# Nanobody replacements against a Nocardia MmyB-like ligand binding domain

The target was a Nocardia protein containing an MmyB-like transcription regulator ligand binding domain; the sequence used may cover just one domain.

Target: MPHTAMVSQSGLRVPTTRSIGEEPRGAELSVLQGFPYPAAYRTPATCDVVATNTAFAEMFPGLEPGTNLLTWMLLDPMARCVLVEWEVEAQLLVQRFRKSVPQAESGRIEEILTLCRRAPDWDRLWGEEIRVPDTAQRLLLVRDAETGLERAMYAHTFGFEAPPRPWLLYTLVPAT

Starting nanobody: EVQLVESGGGLVQAGGSLRLSCVASGIDLSKHVMAWYRQPPGNERDWVATILRDFTDYADSVKGRFTVSRDNAKNTLYLQMNSLEPEDTATYYCWDANKRIWGQGTLVTVSS

Backbone model:
């Protein structure tokens, strides 16, 4: 089936998937804003950004509440600059979404992929696969968009057990 | 007030070259992620190139023909376009990714 690539401006935000009940409230926002590291609430499957703290927003300009990680990764030129190993990170994220397509009936995944097909690298990233090293935890190398200084970070995710929430706390902790 | 002003567009024959400029005011261009986009007639804006400090990246369609650069003393972003093709005809925009601000655009027409 031919893919029609809609070429679009960088920084295009994916339409929000948030609905009533998806937004953090009260104490959940307080936890996030008081978290001592860059942190965001994001959906687990579609990686939609629900909320961010200040440190996260500064580290990932353009990855704001209501945006999507895959579209930001592929369409926002900021992603290419702040992710030192952008090609690797983009490839892994595309692989993750590719594995989700046959199992998901969510219209949200299709919306995300439709926008991502606009990216100039789409056909290459979609058609390739890289193998992750056999380590349990990978370093994410982040470049500060203003200073250019590189930092190694470990990504962690935490779920909400009680009460359960449809989003995860995603945080980045400096590697020692 | 942040402003980006593009210039250098015009009519050029296929195979020719142009250099576009984007003069920034109200920001220090050297500290921002800057990009060039283009909007072909009747189409959406397409990413062309990005620069942060010495890091540059390009869309596959222009790689090897276009070069993004800047002059920090003049607070100016450049796009050197070589081996131009009729498909490069578009309005070219400068974009500041940090401030999320567009310039007004400059038209490039490549005739066959």
């Amino acid at each position: 089936m031919p893919h029609t690539a809609m070429v679009s401006q960088s920084g295009l935000r994916v339409p929000t998937t948030r609905s009533i009940g998806e937004e953090p409230r009260g104490a959940e926002l307080s936890v996030l804003q008081g978290f001592p590291y860059p942190a965001a609430y994001r959906t687990p499957a579609t990686c939609d950004v629900v909320a961010t703290n200040t440190a996260f927003a500064e580290m990932f300009p353009g990855l704001e509440p209501g945006t999507n990680l895959l579209t930001w990764m592929l369409l926002d030129p900021m992603a290419r600059c702040v992710l030192v190993e952008w090609e690797v990170e983009a490839q892994l994220l595309v692989q993750r979404f590719r594995k989700s397509v046959p199992q998901a009936e969510s219209g949200r995944i299709e919306e995300i992929l439709t926008l991502c097909r606009r990216a100039p690298d789409w056909d290459r990233l979609w058609g390739e696969e890289i193998r992750v090293p056999d380590t349990a935890q990978r370093l994410l190398l982040v470049r500060d968009a203003e200073t250019g200084l590189e930092r190694a970070m470990y990504a962690h995710t935490f779920g909400f057990e009680a009460p359960p929430r449809p989003w995860l706390l995603y945080t980045l902790v400096p590697a020692t | 007030e942040v402003q980006l002003v593009e210039s250098g567009g015009g009519l050029v024959q296929a195979g020719g070259s142009l250099r576009l400029s984007c003069v920034a005011s109200g920001i220090d261009l050297s500290k921002h992620v800057m990009a060039w986009y283009r909007q072909p007639p009747g189409n959406e804006r397409d990413w062309v190139a990005t620069i942060l400090r010495d890091f540059t990246d390009y869309a596959d369609s222009v790689k090897g023909r276009f070069t993004v650069s800047r002059d920090n003393a003049k607070n100016t972003l450049y796009l050197q376009m070589n081996s131009l093709e009729p498909e490069d005809t578009a309005t070219y925009y400068c974009w500041d990714a940090n401030k999320r601000i567009w310039g007004q655009g400059t038209l490039v027409t490549v005739s066959s």

The target site combined a largely helical stretch from Leu75 to Cys81, a strand and loop segment from Arg143 to Gly148, and patches around Gly62 and Arg118. Numbering is sequential along each chain, not by an antibody scheme. All structures and binding outcomes here were computed, and none was measured.

Each candidate was built on the current lead and compared with it. The first lead was the starting nanobody, which had no reliably modelled binding position.

## p.Ala97Pro

Ala97, in the nanobody's CDR3, had no assignable contacts yet. Proline was predicted to weaken binding. It restricts the backbone, but with the complex still undefined, the cause was unclear.

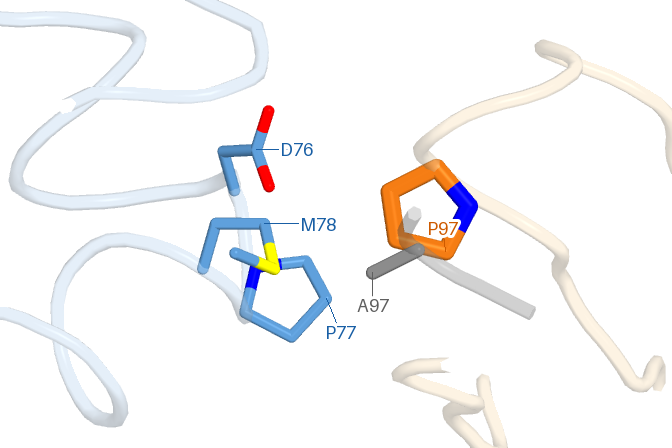
The p.Ala97Pro replacement by target Asp76, Pro77 and Met78, with the old side chain gray, the new orange and target residues blue. Dashes in these pictures mark polar contacts in a single prediction; the text counts only contacts that most of the models share.

## p.Arg100Ser

This replacement swapped CDR3's long, positive Arg100, also without known partners, for a small hydroxyl side chain. Predicted binding weakened, and no dependable placement emerged to explain why.

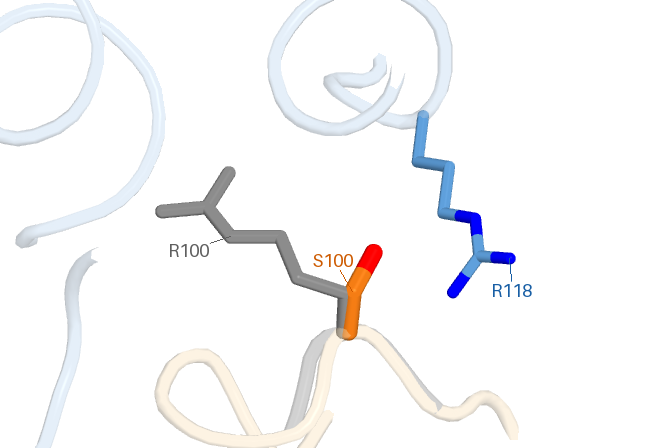
The p.Arg100Ser replacement with target Arg118.

## p.Leu52Ile

In CDR2, Leu52 had no established contacts and became its beta-branched isomer. The change was predicted to weaken binding, and the nanobody's position stayed uncertain.

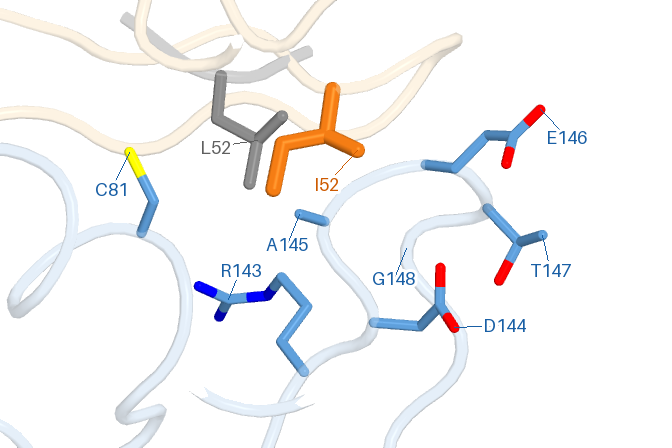
The p.Leu52Ile replacement with target Cys81 and Arg143 through Gly148.

## p.Arg100Asn

Arg100, its partners still unknown, became a neutral amide. Weaker binding was predicted, again without a trustworthy complex. Both serine and asparagine gave up charge and reach, suggesting that one or both mattered.

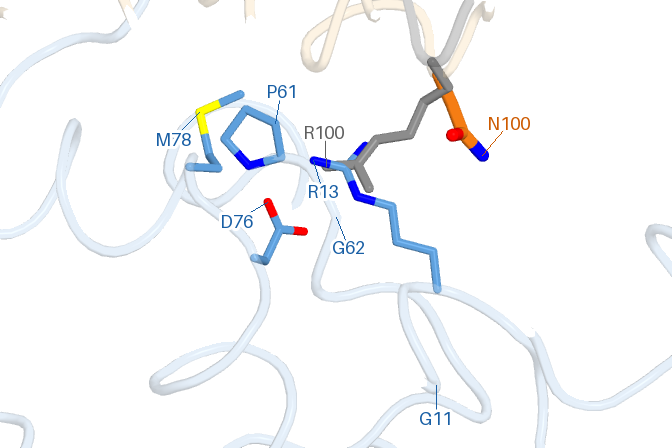
The p.Arg100Asn replacement with target residues including Gly62, Asp76 and Met78.

## p.Leu52Phe

Here the unplaced Leu52 became an aromatic residue. This was predicted to strengthen binding greatly, and the candidate became the current lead.

A defined complex appeared, with Phe52 against target Cys81, Arg143, Ala145, Glu146 and Gly148. Its broad, flat ring probably bridged the helix and neighboring loop in a way leucine and isoleucine could not.

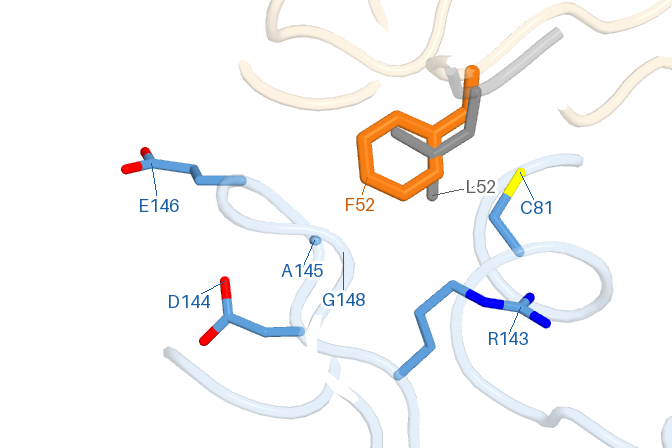
The p.Leu52Phe replacement with target residues including Cys81, Arg143 and Ala145.

## p.Lys31Tyr/p.Phe52Val

Lys31 in CDR1 only grazed target Ala145 and Glu146, while Phe52 made the contacts just described. Together, the replacements were predicted to weaken binding sharply. The defined placement vanished. Losing the ring was the likelier cause, although Tyr31 was never tested alone.

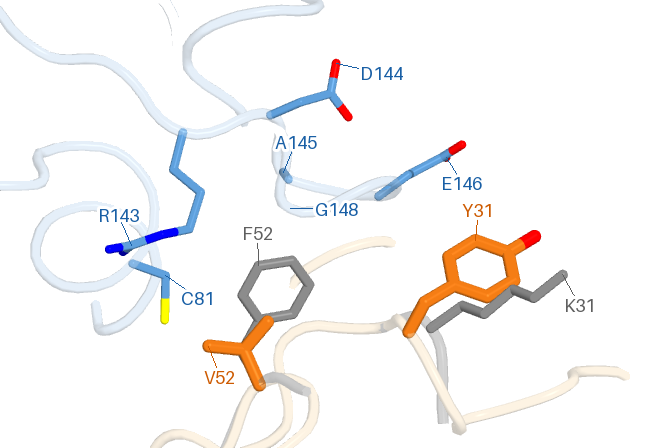
The p.Lys31Tyr/p.Phe52Val replacements with target residues including Cys81, Ala145 and Glu146.

## p.Thr56Ile/p.Asp57Glu

In CDR2, Thr56 had no consistent target contact, and Asp57 formed a salt bridge with target Arg80. The pair was predicted to strengthen binding, and both were carried forward in the new lead.

Glu57 kept the salt bridge and also lay against Arg80, while Ile56 found no lasting partner. Glutamate's extra methylene may have improved the fit, but neither replacement was isolated.

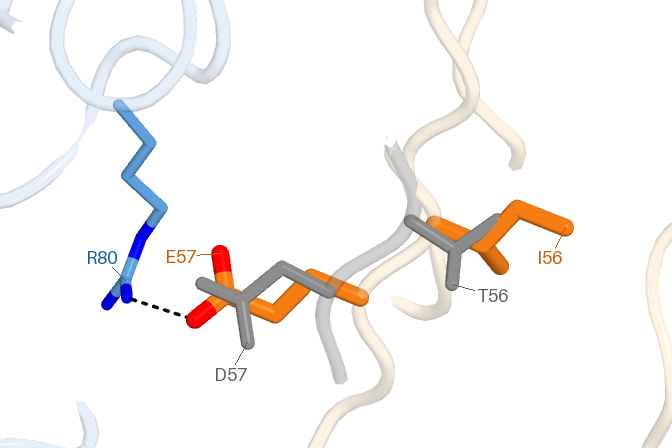
The p.Thr56Ile/p.Asp57Glu replacements with target Arg80.

## p.Phe52Asn

The current lead's Phe52 rested on target Cys81, Arg143, Ala145 and Gly148. With asparagine there, predicted binding weakened greatly.

Asn52 merely brushed Cys81, and the nanobody shifted. Its Val33 reached target Pro77 and its Asn98 reached Met78, but its Arg53 stopped packing against Thr147. A small polar amide apparently could not replace the ring's surface.

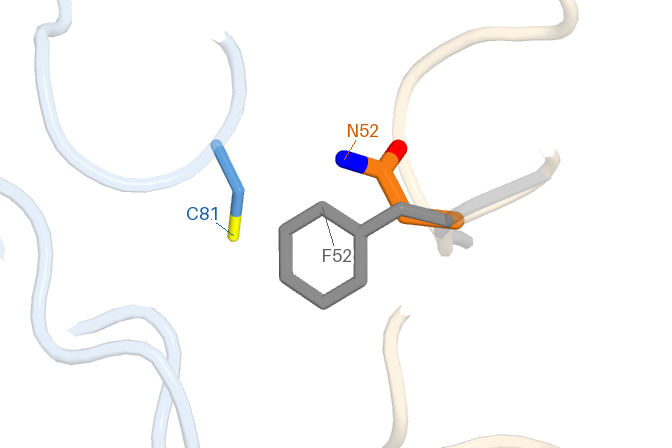
The p.Phe52Asn replacement with target Cys81.

## p.Ala35Leu/p.Arg53Phe

Ala35 in CDR1 touched target Pro77. Arg53 in CDR2 lay against target Thr147 and hydrogen-bonded to the backbone of Glu146 and Thr147. Predicted binding was essentially unchanged, so the lead stayed.

Leu35 still met Pro77, while Phe53 covered Glu146 through Gly148 without those hydrogen bonds. The nanobody moved, gaining a salt bridge from Lys31 to target Glu146 and packing from Phe55 to Arg143 and Trp95 to Pro77. It lost Thr50's contact with Pro77, Phe52's with Gly148, and Asn98's hydrogen bond to Ala145. Gains and losses seemingly cancelled.

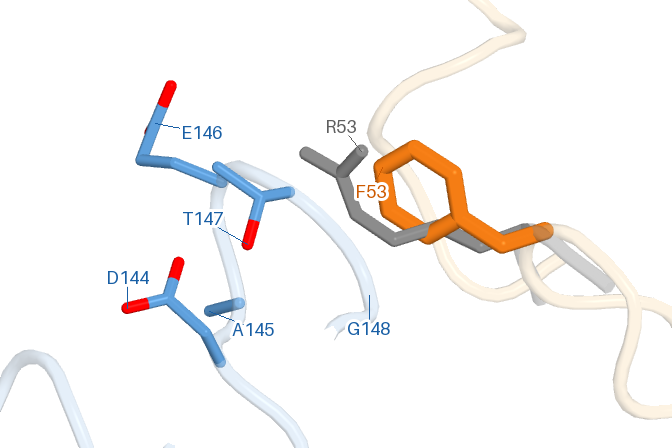
The p.Arg53Phe replacement with target Asp144 through Gly148.

## p.Asn98Thr

CDR3's Asn98 hydrogen-bonded to the backbone of target Ala145. Threonine was predicted to weaken binding substantially. It lost that bond and only skimmed target Met78 and Glu146, perhaps because its hydroxyl could not reach as far as the amide.

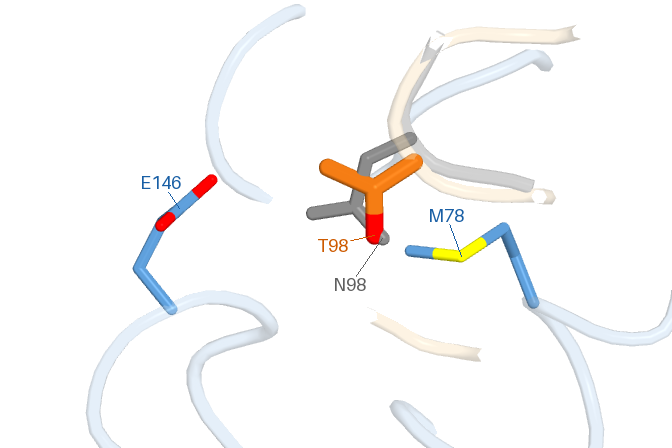
The p.Asn98Thr replacement with target Met78 and Glu146.

## p.Thr50Ala/p.Ala97Leu

Thr50 in CDR2 sat against target Pro77, and Ala97 against Met78. Shrinking the first while enlarging the second was predicted to weaken binding severely, and no reliable complex remained. Lost packing, crowding near Met78, or both could have been responsible.

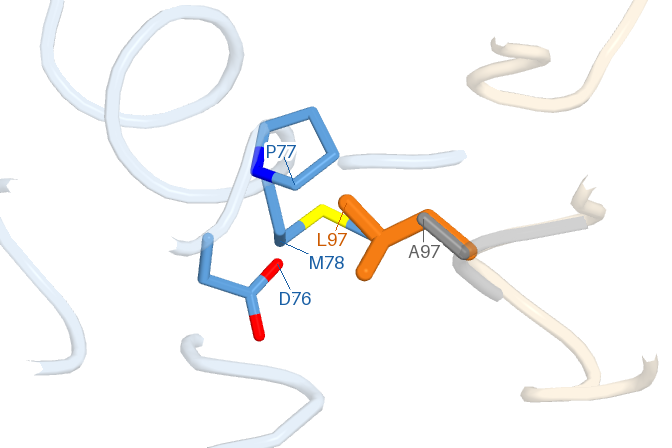
The p.Ala97Leu replacement with target Asp76, Pro77 and Met78.

## p.Val33Leu/p.Phe52His

Val33 in CDR1 contacted target Met78 and Cys81, sharing the cysteine with Phe52. Much weaker binding was predicted for this candidate, which could not be placed with confidence. Leucine may have crowded the helix, or histidine's smaller, polar ring may have fitted poorly; the pair left that unresolved.

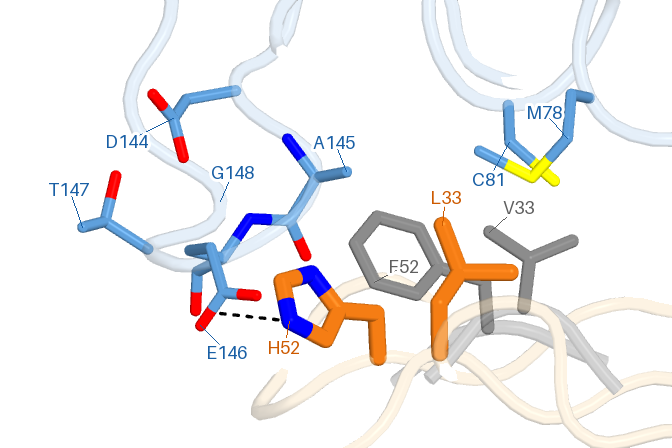
The p.Val33Leu/p.Phe52His replacements with target Met78, Cys81 and Asp144 through Gly148.

## p.Phe52Ser

Serine replaced the ring spanning target Cys81, Arg143, Ala145 and Gly148. This was predicted to weaken binding drastically.

Ser52 held no consistent contact, and the nanobody shifted much as with asparagine, losing Arg53's packing against target Thr147. Even a new salt bridge from its Asp54 to target Arg143 did not compensate, supporting the idea that the ring anchored the interface.

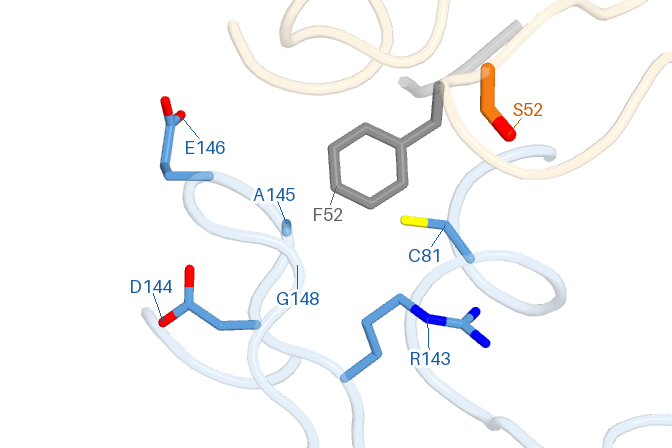
The p.Phe52Ser replacement with target residues including Cys81, Arg143 and Ala145.

## p.His32Arg

His32 in CDR1 made only a glancing contact with target Glu146. Arginine was predicted to weaken binding markedly. Yet it formed a salt bridge with Glu146, and the nanobody's Trp95 gained contact with target Pro77. The contacts did not explain the result.

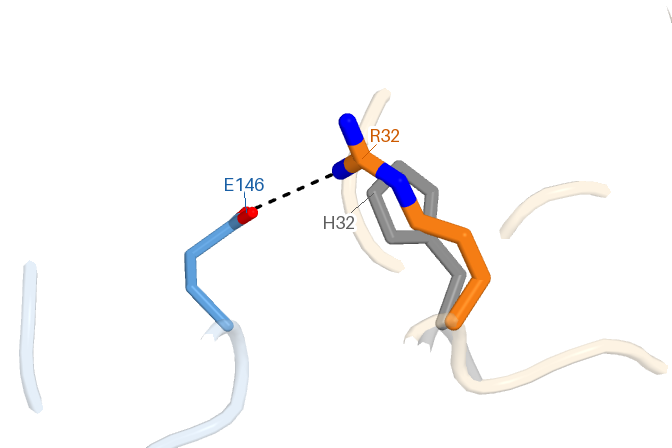
The p.His32Arg replacement with target Glu146.

## p.Phe52Tyr/p.Arg53Glu

Phe52 lay between the target's helix and loop, while Arg53 bonded to the backbone of Glu146 and Thr147. Predicted binding weakened steeply, and the complex became undefined.

Glutamate's side chain cannot donate arginine's hydrogen bonds, and it may have been repelled by target Asp144 and Glu146. Tyrosine's hydroxyl might also have fitted badly, so neither could be blamed alone.

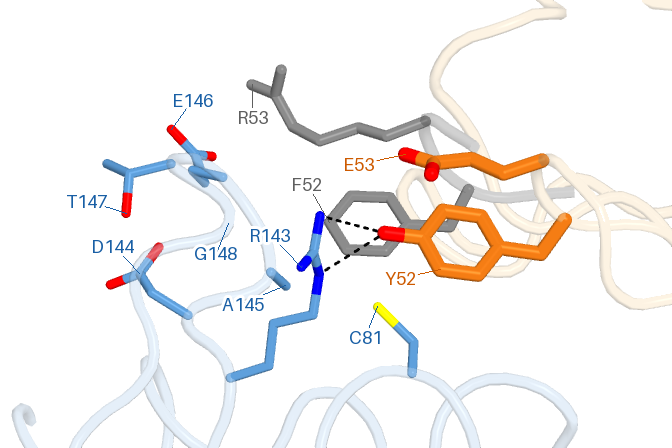
The p.Phe52Tyr/p.Arg53Glu replacements with target Cys81 and Arg143 through Gly148.

## p.Phe55Met

Phe55 in CDR2 leaned on target Arg80 and Cys81. Methionine was predicted to strengthen binding, and this candidate became the lead. Met55 packed against target Arg143 instead, possibly because a flexible chain could settle along the arginine more easily than a rigid ring.

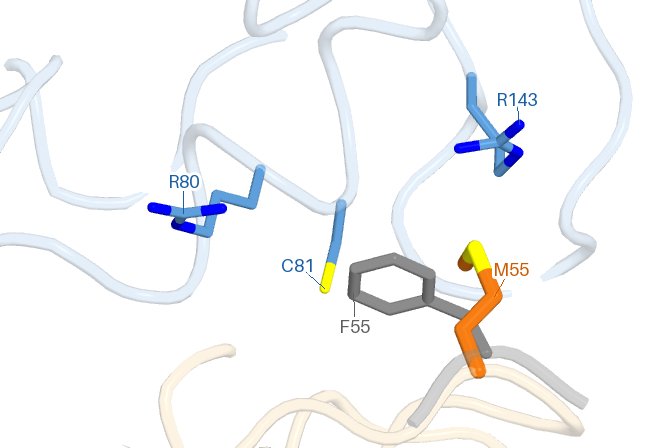
The p.Phe55Met replacement with target Arg80, Cys81 and Arg143.

## The final design

The best design carried p.Leu52Phe/p.Phe55Met/p.Thr56Ile/p.Asp57Glu. It had a confidently modelled interface and was predicted to bind far more strongly than the start.

Final nanobody: EVQLVESGGGLVQAGGSLRLSCVASGIDLSKHVMAWYRQPPGNERDWVATIFRDMIEYADSVKGRFTVSRDNAKNTLYLQMNSLEPEDTATYYCWDANKRIWGQGTLVTVSS

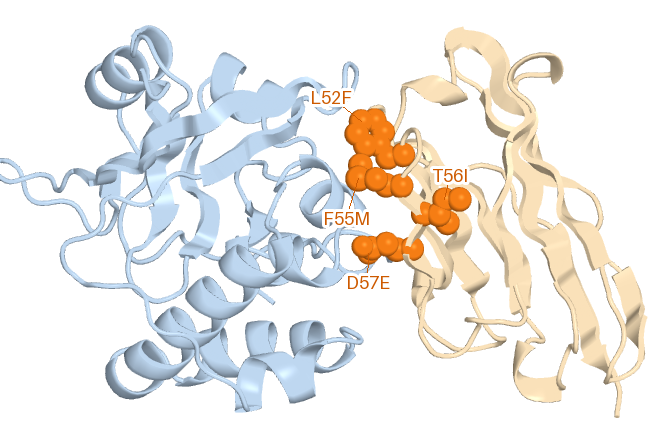
The whole final complex, with the target pale blue, the nanobody pale orange and changed side chains as orange spheres.

## What this target wants from a binder

Above all, the predictions favored phenylalanine at binder position 52, spanning target Cys81 and the Arg143 to Gly148 segment. Nearby, they favored flexible Met55 against Arg143 and acidic Glu57 against Arg80, the latter tested only with Ile56.

The target loop's backbone took hydrogen bonds from binder Arg53 and Asn98, while compact Val33, Thr50 and Ala97 covered target Pro77, Met78 and Cys81. Binder Arg100 touched target Gly62 and formed a salt bridge with Asp76, which may explain the early preference for arginine. Framework Glu44 and Trp47 met target Arg118 and Pro120, respectively, but were never varied.

The predictions argued against aliphatic or small polar residues at 52, proline at 97, threonine at 98, and serine or asparagine at 100. Larger residues at 33 or 97 and an acid at 53 were suspect, though tested only in pairs. Arginine at 32 was also disfavored, a reminder that adding a salt bridge need not strengthen predicted binding.